# Side chains at the interface of a nanobody and a DUF3887 protein

The target was a DUF3887 domain-containing protein from Prevotellaceae, and the sequence used may represent a single domain of it. The modelled site took in a helix, the neighboring strands and nearby loop residues. Every gain, loss and neutral result described here was estimated by computation, as were the structures, and none was measured.

Target sequence: MIELKHKKYIIGIVLFSALFMGCGQDHQARSLIKDFVKSDMSIEDFDILQWSDIQSAHFVSDSIIQVMRQRAVECRQVKPSTKYHQRTDDLKFIHVKYVTHKDTVKQTFYLDDAMTGIVSFKTD

Starting nanobody (VHH): QVQLVESGGGLVQAGGSLRLSCAASGSSVSKNSMGWYRQAPGKERELVAAIFPRGGTVYADSVKGRFTISRDNAKNTVYLQMNSLKPEDTAVYYCNFIQLRSSPPDDYDKEYWGKGTPVTVSS

Folding the sequences together gives this model.
């Protein structure tokens, strides 16, 4: 009886701590992405429909980052002069779904581990 | 899954030329990014050239004007024409194939490598 109560209490504390730790990083990542879409992608008017949770990216090589960055230029989503944040060994990613006046857009954004800048993105 | 078969490496004198080939199977070269990397003994693997789905290309500064990447969609093959070869071009050359998935997450983006083809440029 007492062990069951302590286990439930410990589980509750872990869940609360995880939720609390995620809230500040969500706001930071979402703000960086919205600024990037407005400034670097030159999309002045858009409405966010959906955000994913922030997740760790484990299998993003330098080659994949280079391809994402070049594809964005080739698809005219960004200018060739676009500046990206330097990658860290661990990356974070988040999916976003938003609308412009014509289209629904689904994209995945990759950030450095500390979420100080955009490393790359791809259109889903 | 995607398989990459490289050919065309060998021994060549400085100033000479070689043409590397990378035949892909299991996915189209026209819809994905492909490239050539090289690794010399004691050095890290470095990008040499890449070609993207819409035909854009990128080259390392050390090979610009001497190397040309191209593709033949009908043969599903990517080429690296290497002219004016120098001893410092000596390395194992690897074909690379990157398949970006539109959905789901990056855990499903795929990167494939060939086994490599050695190139030796003698002085």

Residues are numbered sequentially along each chain, not by an antibody scheme. Each variant was made from, and compared with, the best design up to that point, called the parent sequence.

## CDR3 and the start of the target helix

The first substitution was D106N in CDR3. The starting nanobody had no reliable placement on the target, so its Asp106 had no assignable contacts. The result was a large predicted gain, and Asn106 was carried forward. It made no persistent contact with the target, so contacts did not explain the gain, although removing a negative charge may have changed the loop's preferred shape.

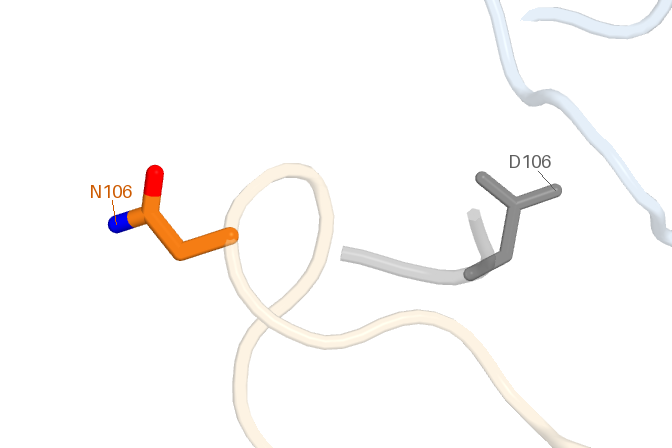
D106N is shown with the old binder laid onto the new pose, the old side chain gray and the new one orange; target residues, blue in close-ups, are too distant to appear here. Here and below, any dashes link polar atoms that lie close in one sampled model; the text goes by what most predictions agree on, which may be fewer bonds.

G56P in CDR2 was combined with D109R in CDR3. The backbone of binder Gly56 had hydrogen-bonded to target Glu74, while binder Asp109 had rested on target Ile64 and formed a salt bridge with Lys122. Predicted affinity was far lower, and neither substitution was kept. The nanobody could no longer be placed reliably. Either change could have been responsible, since proline restricts the backbone and lacks an amide hydrogen, and arginine would bring a positive charge toward the lysine.

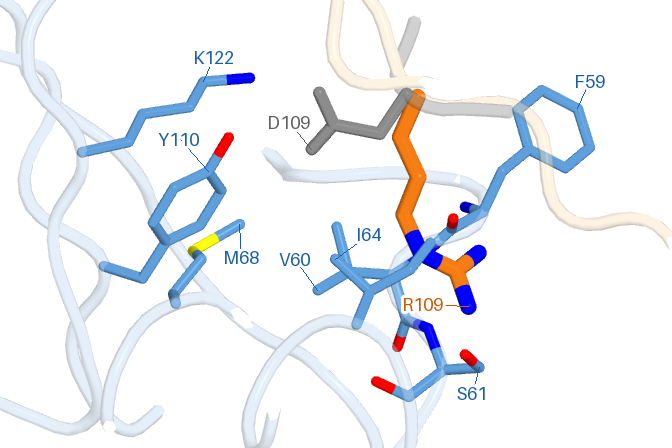
D109R is shown with the variant laid onto the earlier pose, near target Phe59, Ile64, Tyr110 and Lys122.

E111D shortened binder Glu111, which had hydrogen-bonded to target Ser61 and Ser63 and leaned against Ile64. This was computed to be strongly unfavorable, so glutamate stayed. No dependable binding mode emerged. In this parent sequence, at least, the shorter acid may have had trouble reaching the serines.

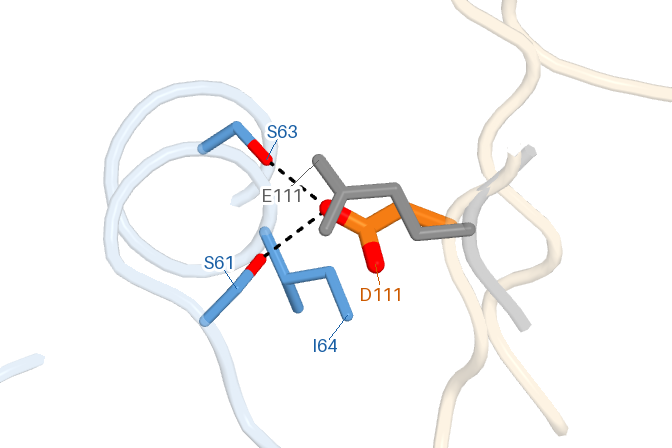
E111D is shown beside target Ser61, Ser63 and Ile64.

I98L exchanged binder Ile98, which had sat against target Ser63, Ile64 and Val67, for its isomer. A large predicted loss followed, and the variant was dropped. Its position on the target was uncertain. Leucine branches one carbon farther from the backbone than isoleucine, which suggests that shape mattered here as well as hydrophobicity.

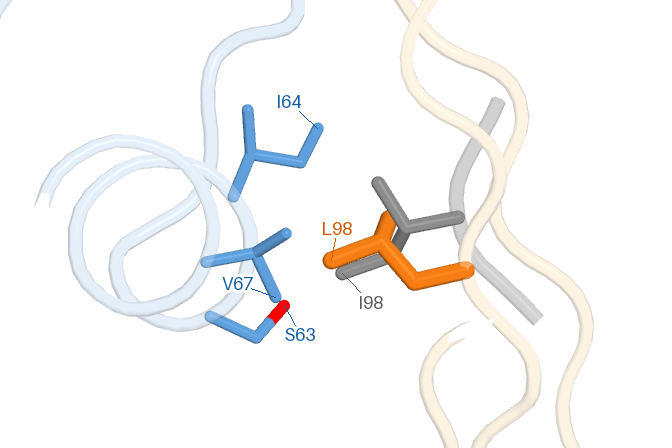
I98L is shown against target Ser63, Ile64 and Val67.

## The helix face and the neighboring strands

The next variant paired P53K with L100I. Binder Pro53 had only grazed target Arg71, whereas binder Leu100 had lain against Met68 and Arg71. The predicted effect was negative, and the parent sequence was retained. The nanobody adopted a different pose, with Lys53 making no lasting contact and Ile100 meeting target Ile64, Met68 and Lys122. Either the loss of proline's rigidity or the altered branching could have prompted the shift.

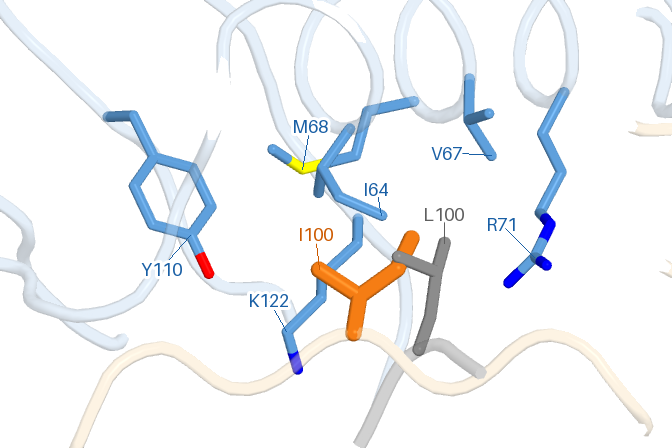
L100I is shown among target Ile64, Val67, Met68, Arg71, Tyr110 and Lys122.

F52Y and I98V came together. Binder Phe52 had covered target Gln70 and Arg71, and binder Ile98 had touched Ser63, Ile64 and Val67. The pair was expected to enhance affinity, and both entered the parent sequence. Tyr52 kept the ring's contacts and added a hydrogen bond to target Gln66, while Val98 still met Ile64 and Val67. Elsewhere, binder Leu47 reached target Gln66, and binder Arg54 and the Gly55 backbone engaged target Glu74. The added hydroxyl and the smaller beta-branched residue may have let the nanobody settle more fully along the helix, but their contributions could not be separated.

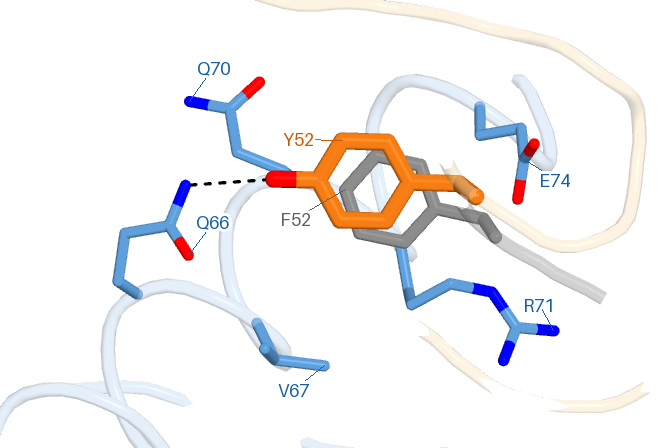
F52Y is shown with target Gln66, Val67, Gln70, Arg71 and Glu74.

S103E replaced binder Ser103, a hydrogen-bond partner of target Asp124. It was expected to reduce affinity sharply and was discarded. There was no trustworthy complex to inspect, but repulsion between the new glutamate and that aspartate was a plausible cause.

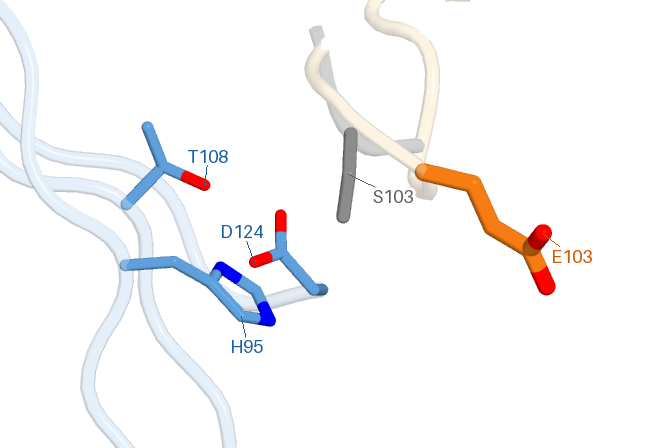
S103E is shown near target His95, Thr108 and Asp124.

Y52P was tried with P104D. Binder Tyr52 had contacted target Gln66, Gln70 and Arg71. Binder Pro104 had nestled against Phe93 and His95 on the target's strands, with a backbone hydrogen bond to His95. The predicted loss was large, and neither change was adopted. The variant had no well-defined pose, perhaps because it gave up both an aromatic ring on the helix and a rigid, nonpolar ring on the strands.

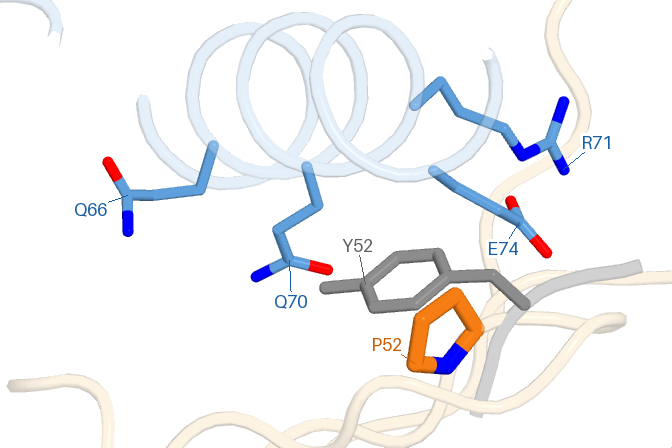
Y52P is shown beside target Gln66, Gln70, Arg71 and Glu74.

## CDR2 and the other loops along the helix

G56S added a side chain to binder Gly56, which had held target Glu74 through its backbone alone. Predicted affinity was higher, and Ser56 was carried forward. The serine preserved the backbone bond, and it also touched Glu74 and hydrogen-bonded to it through its hydroxyl. A small donor beside a carboxylate likely accounted for the gain, even though binder Arg54 now lay close to the similarly charged target Arg71.

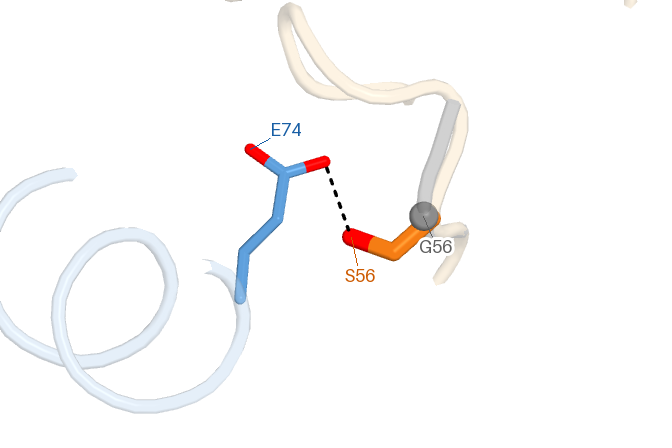
G56S is shown next to target Glu74.

In the variant carrying V58K and Y108E, the residues replaced were binder Val58, which had rested on target Gln70, and Tyr108, which had no consistent partner. The combination was computed to be unfavorable and was set aside. Lys58 still touched Gln70 and Glu108 found no steady partner, so the contacts offered no clear explanation.

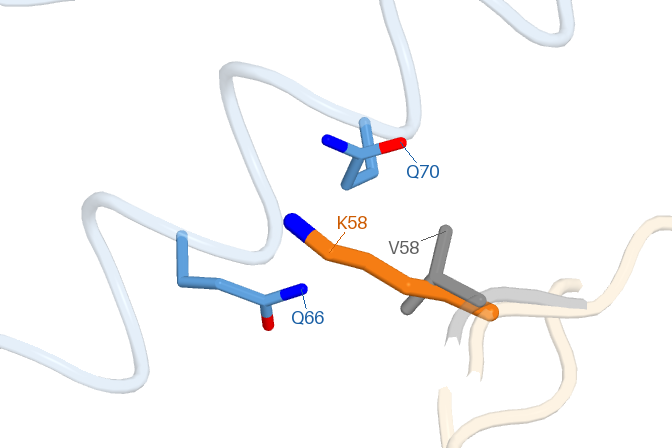
V58K is shown with target Gln66 and Gln70.

S56W, L100A and P105H were introduced at once. Binder Ser56 had bonded to target Glu74, Leu100 had covered target Val67 and Met68, and Pro105 had brushed target Gln55 and Phe93. The predicted effect was strongly negative, leaving the parent sequence unchanged. No reliable pose was found. Replacing a small donor with a bulky ring and stripping nonpolar surface from position 100 were both plausible causes, though neither was isolated.

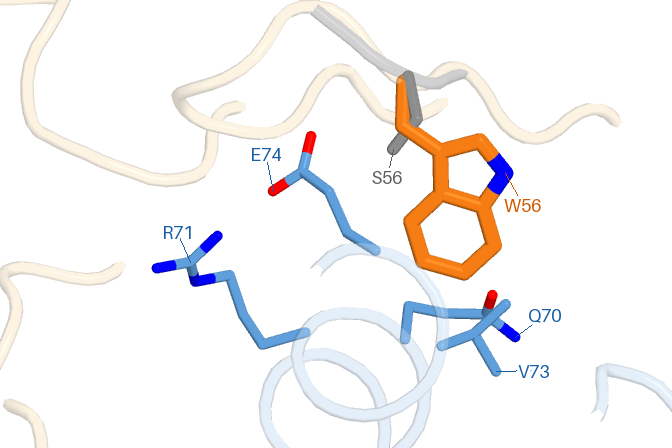
S56W is shown with the variant laid onto the earlier pose, beside target Gln70, Arg71, Val73 and Glu74.

Another variant combined S33G in CDR1 with L100A and S103I. Binder Ser33 had touched target Val67, and Leu100 had lain on Val67 and Met68. By then, binder Ser103 only skimmed target His95, Thr108 and Asp124. Predicted affinity was much lower, and none of the three was kept. The binding mode was again unresolved. Sharing L100A with the previous variant made the leucine's loss a suspect, but the accompanying substitutions could also have explained both results.

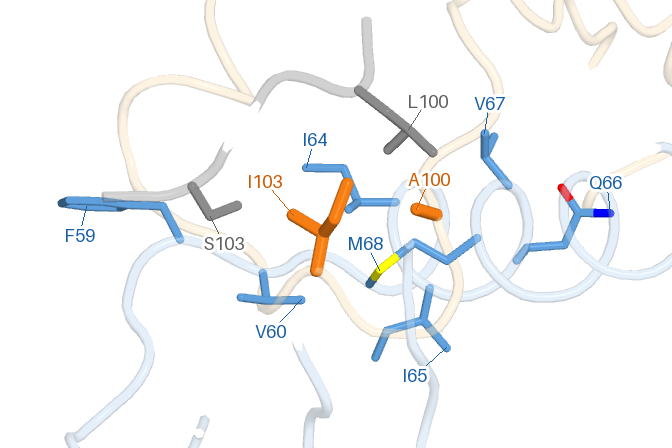
L100A and S103I are shown with the variant laid onto the earlier pose, with target residues including Phe59, Ile64, Val67 and Met68.

R54L was then combined with Y108E and E111D. Binder Arg54 had sat near target Arg71, touching Glu74 and Cys75 and bonding to Glu74 through its backbone. Binder Tyr108 had lacked a steady contact, and Glu111 had engaged target Ser61, Ser63 and Ile64. The predicted effect was roughly neutral, so the parent sequence stood.

Leu54 kept the Glu74 contacts without the like-charge pairing, and binder Val98 gained a contact with target Ser63. Asp111 made the same contacts as glutamate had, so the earlier loss with E111D apparently depended on the surrounding sequence. Opposing effects may also have cancelled here.

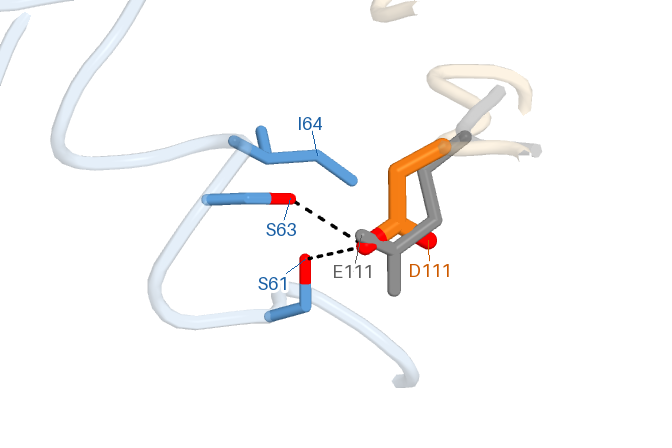
E111D is shown in this variant with target Ser61, Ser63 and Ile64.

R54L appeared again, now with M34V and D107E. Binder Arg54 had the contacts just described, while Met34 and Asp107 had no persistent ones. This set was computed to be favorable, and all three joined the parent sequence. Leu54 still lay against target Glu74 and kept its backbone bond, whereas Val34 and Glu107 made no steady contact. Relief of repulsion from target Arg71 was a reasonable inference, although indirect effects of the other two substitutions could not be excluded.

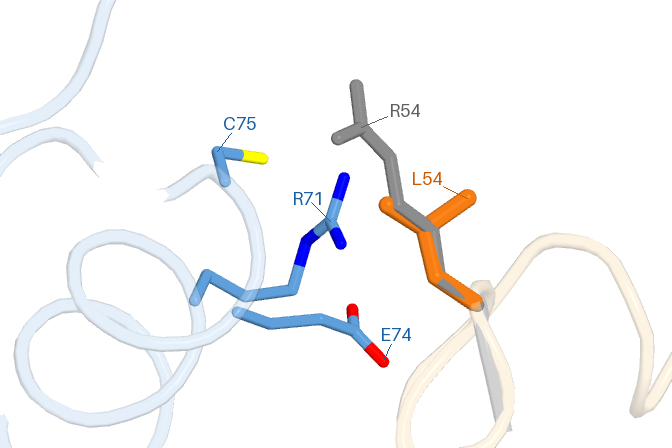
R54L is shown near target Arg71, Glu74 and Cys75.

## Around target Ile64 and Val67

V98W enlarged binder Val98, which had sat on target Ile64 and Val67. The outcome was a large predicted loss, and valine was retained. The nanobody had no dependable placement, probably because an indole ring was too bulky for the space against the helix.

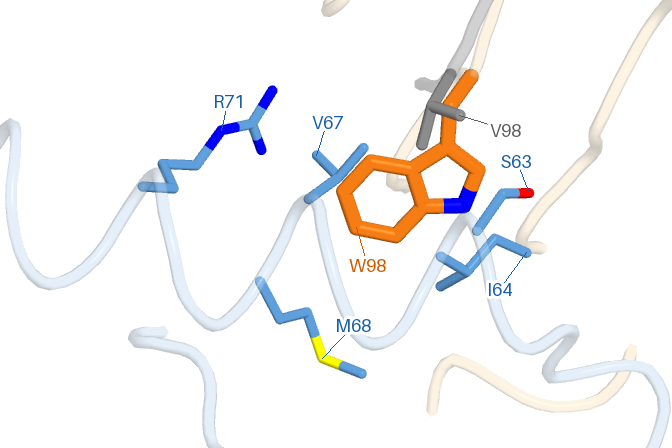
V98W is shown against target Ser63, Ile64, Val67, Met68 and Arg71.

S33R replaced binder Ser33, another neighbor of target Val67. It was expected to reduce affinity greatly and was not kept. Arg33 still touched Val67, and binder Tyr52 picked up target Glu74. However, binder Tyr37, Leu47 and Val58 lost their respective contacts with target Ser63, Gln66 and Gln70. The long side chain may have propped that face of the nanobody away from the helix.

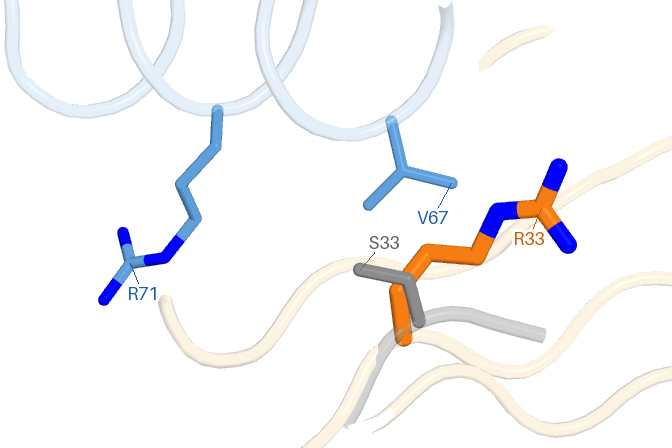
S33R is shown beside target Val67 and Arg71.

V98T, P104G and D109G were made together in CDR3. Binder Val98 had met target Ile64 and Val67, Pro104 had engaged Phe93 and His95, and Asp109 had touched Ile64 and paired with Lys122. Predicted affinity was far lower, and the variant was rejected.

Thr98 retained only Val67, Gly104 merely grazed Lys122, and Gly109 brushed Ile64 with no salt bridge. Binder Tyr52 traded target Arg71 for Glu74, and the backbone bonds from binder Gly55 to target Glu74 and binder Arg101 to target Lys122 disappeared. New contacts from binder Ser56 to target Gln70 and binder Tyr108 to target Lys122 evidently did not compensate. The glycines probably loosened the loop, while threonine put a hydroxyl on a nonpolar patch.

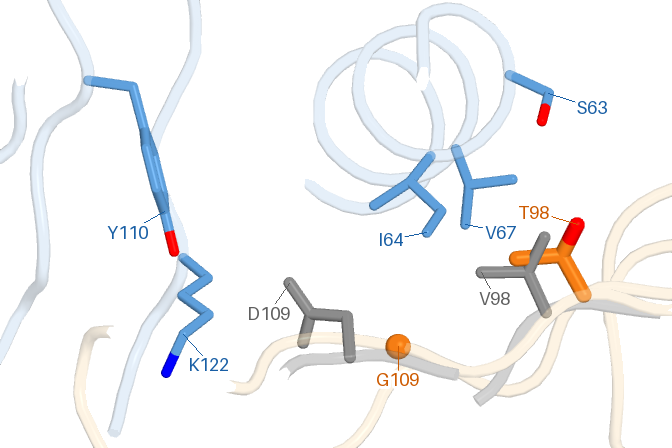
V98T and D109G are shown with target Ser63, Ile64, Val67, Tyr110 and Lys122.

## The interface as a whole

The best design carried M34V, F52Y, R54L, G56S, I98V, D106N and D107E. Its predicted affinity was far higher than that of the starting nanobody, and its modelled interface was well defined.

Final sequence: QVQLVESGGGLVQAGGSLRLSCAASGSSVSKNSVGWYRQAPGKERELVAAIYPLGSTVYADSVKGRFTISRDNAKNTVYLQMNSLKPEDTAVYYCNFVQLRSSPPNEYDKEYWGKGTPVTVSS

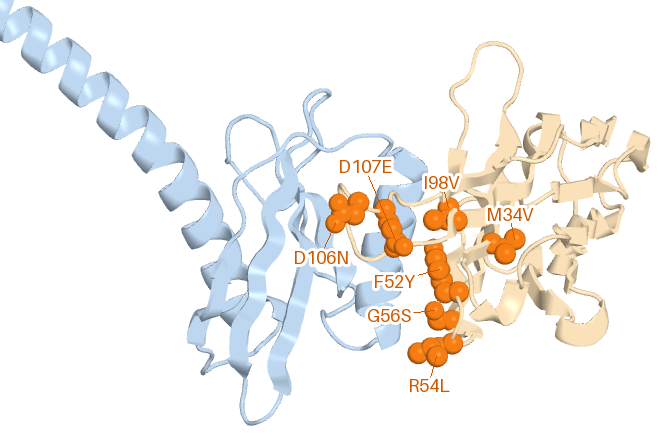
The whole final complex is shown with the target pale blue, the binder pale orange and the side chains that differ from the start as orange spheres.

The predictions favored a binder that covered target Ile64, Val67 and Met68 with modestly sized side chains: a small Ser33, a nonpolar, beta-branched Val98 and an aliphatic Leu100. Binder Tyr52 laid an aromatic ring over target Val67, Gln70 and Arg71, although its hydrogen bond to Gln66 was absent from the final model. Framework residues Tyr37 and Leu47 extended the coverage to target Ser63 and Gln66.

Around that core, the predictions favored matched polar groups. Target Glu74 was held by the backbone of binder residues 54 to 56 and the Ser56 hydroxyl, with an uncharged residue at 54. Binder Asp109 paired with target Lys122, and an acid at 111, most dependably glutamate, bonded to target Ser61 and Ser63. Binder Pro104 fitted against target Phe93 and His95. Asparagine was strongly preferred to aspartate at binder position 106 despite having no steady contact.

The predictions argued against bulky residues at binder positions 33 and 98, leucine at 98, and glutamate at 103 near target Asp124. With less certainty, because those substitutions came in groups, they also argued against giving up the binder's Tyr52 ring, Leu100, Pro104 or the Asp109 salt bridge.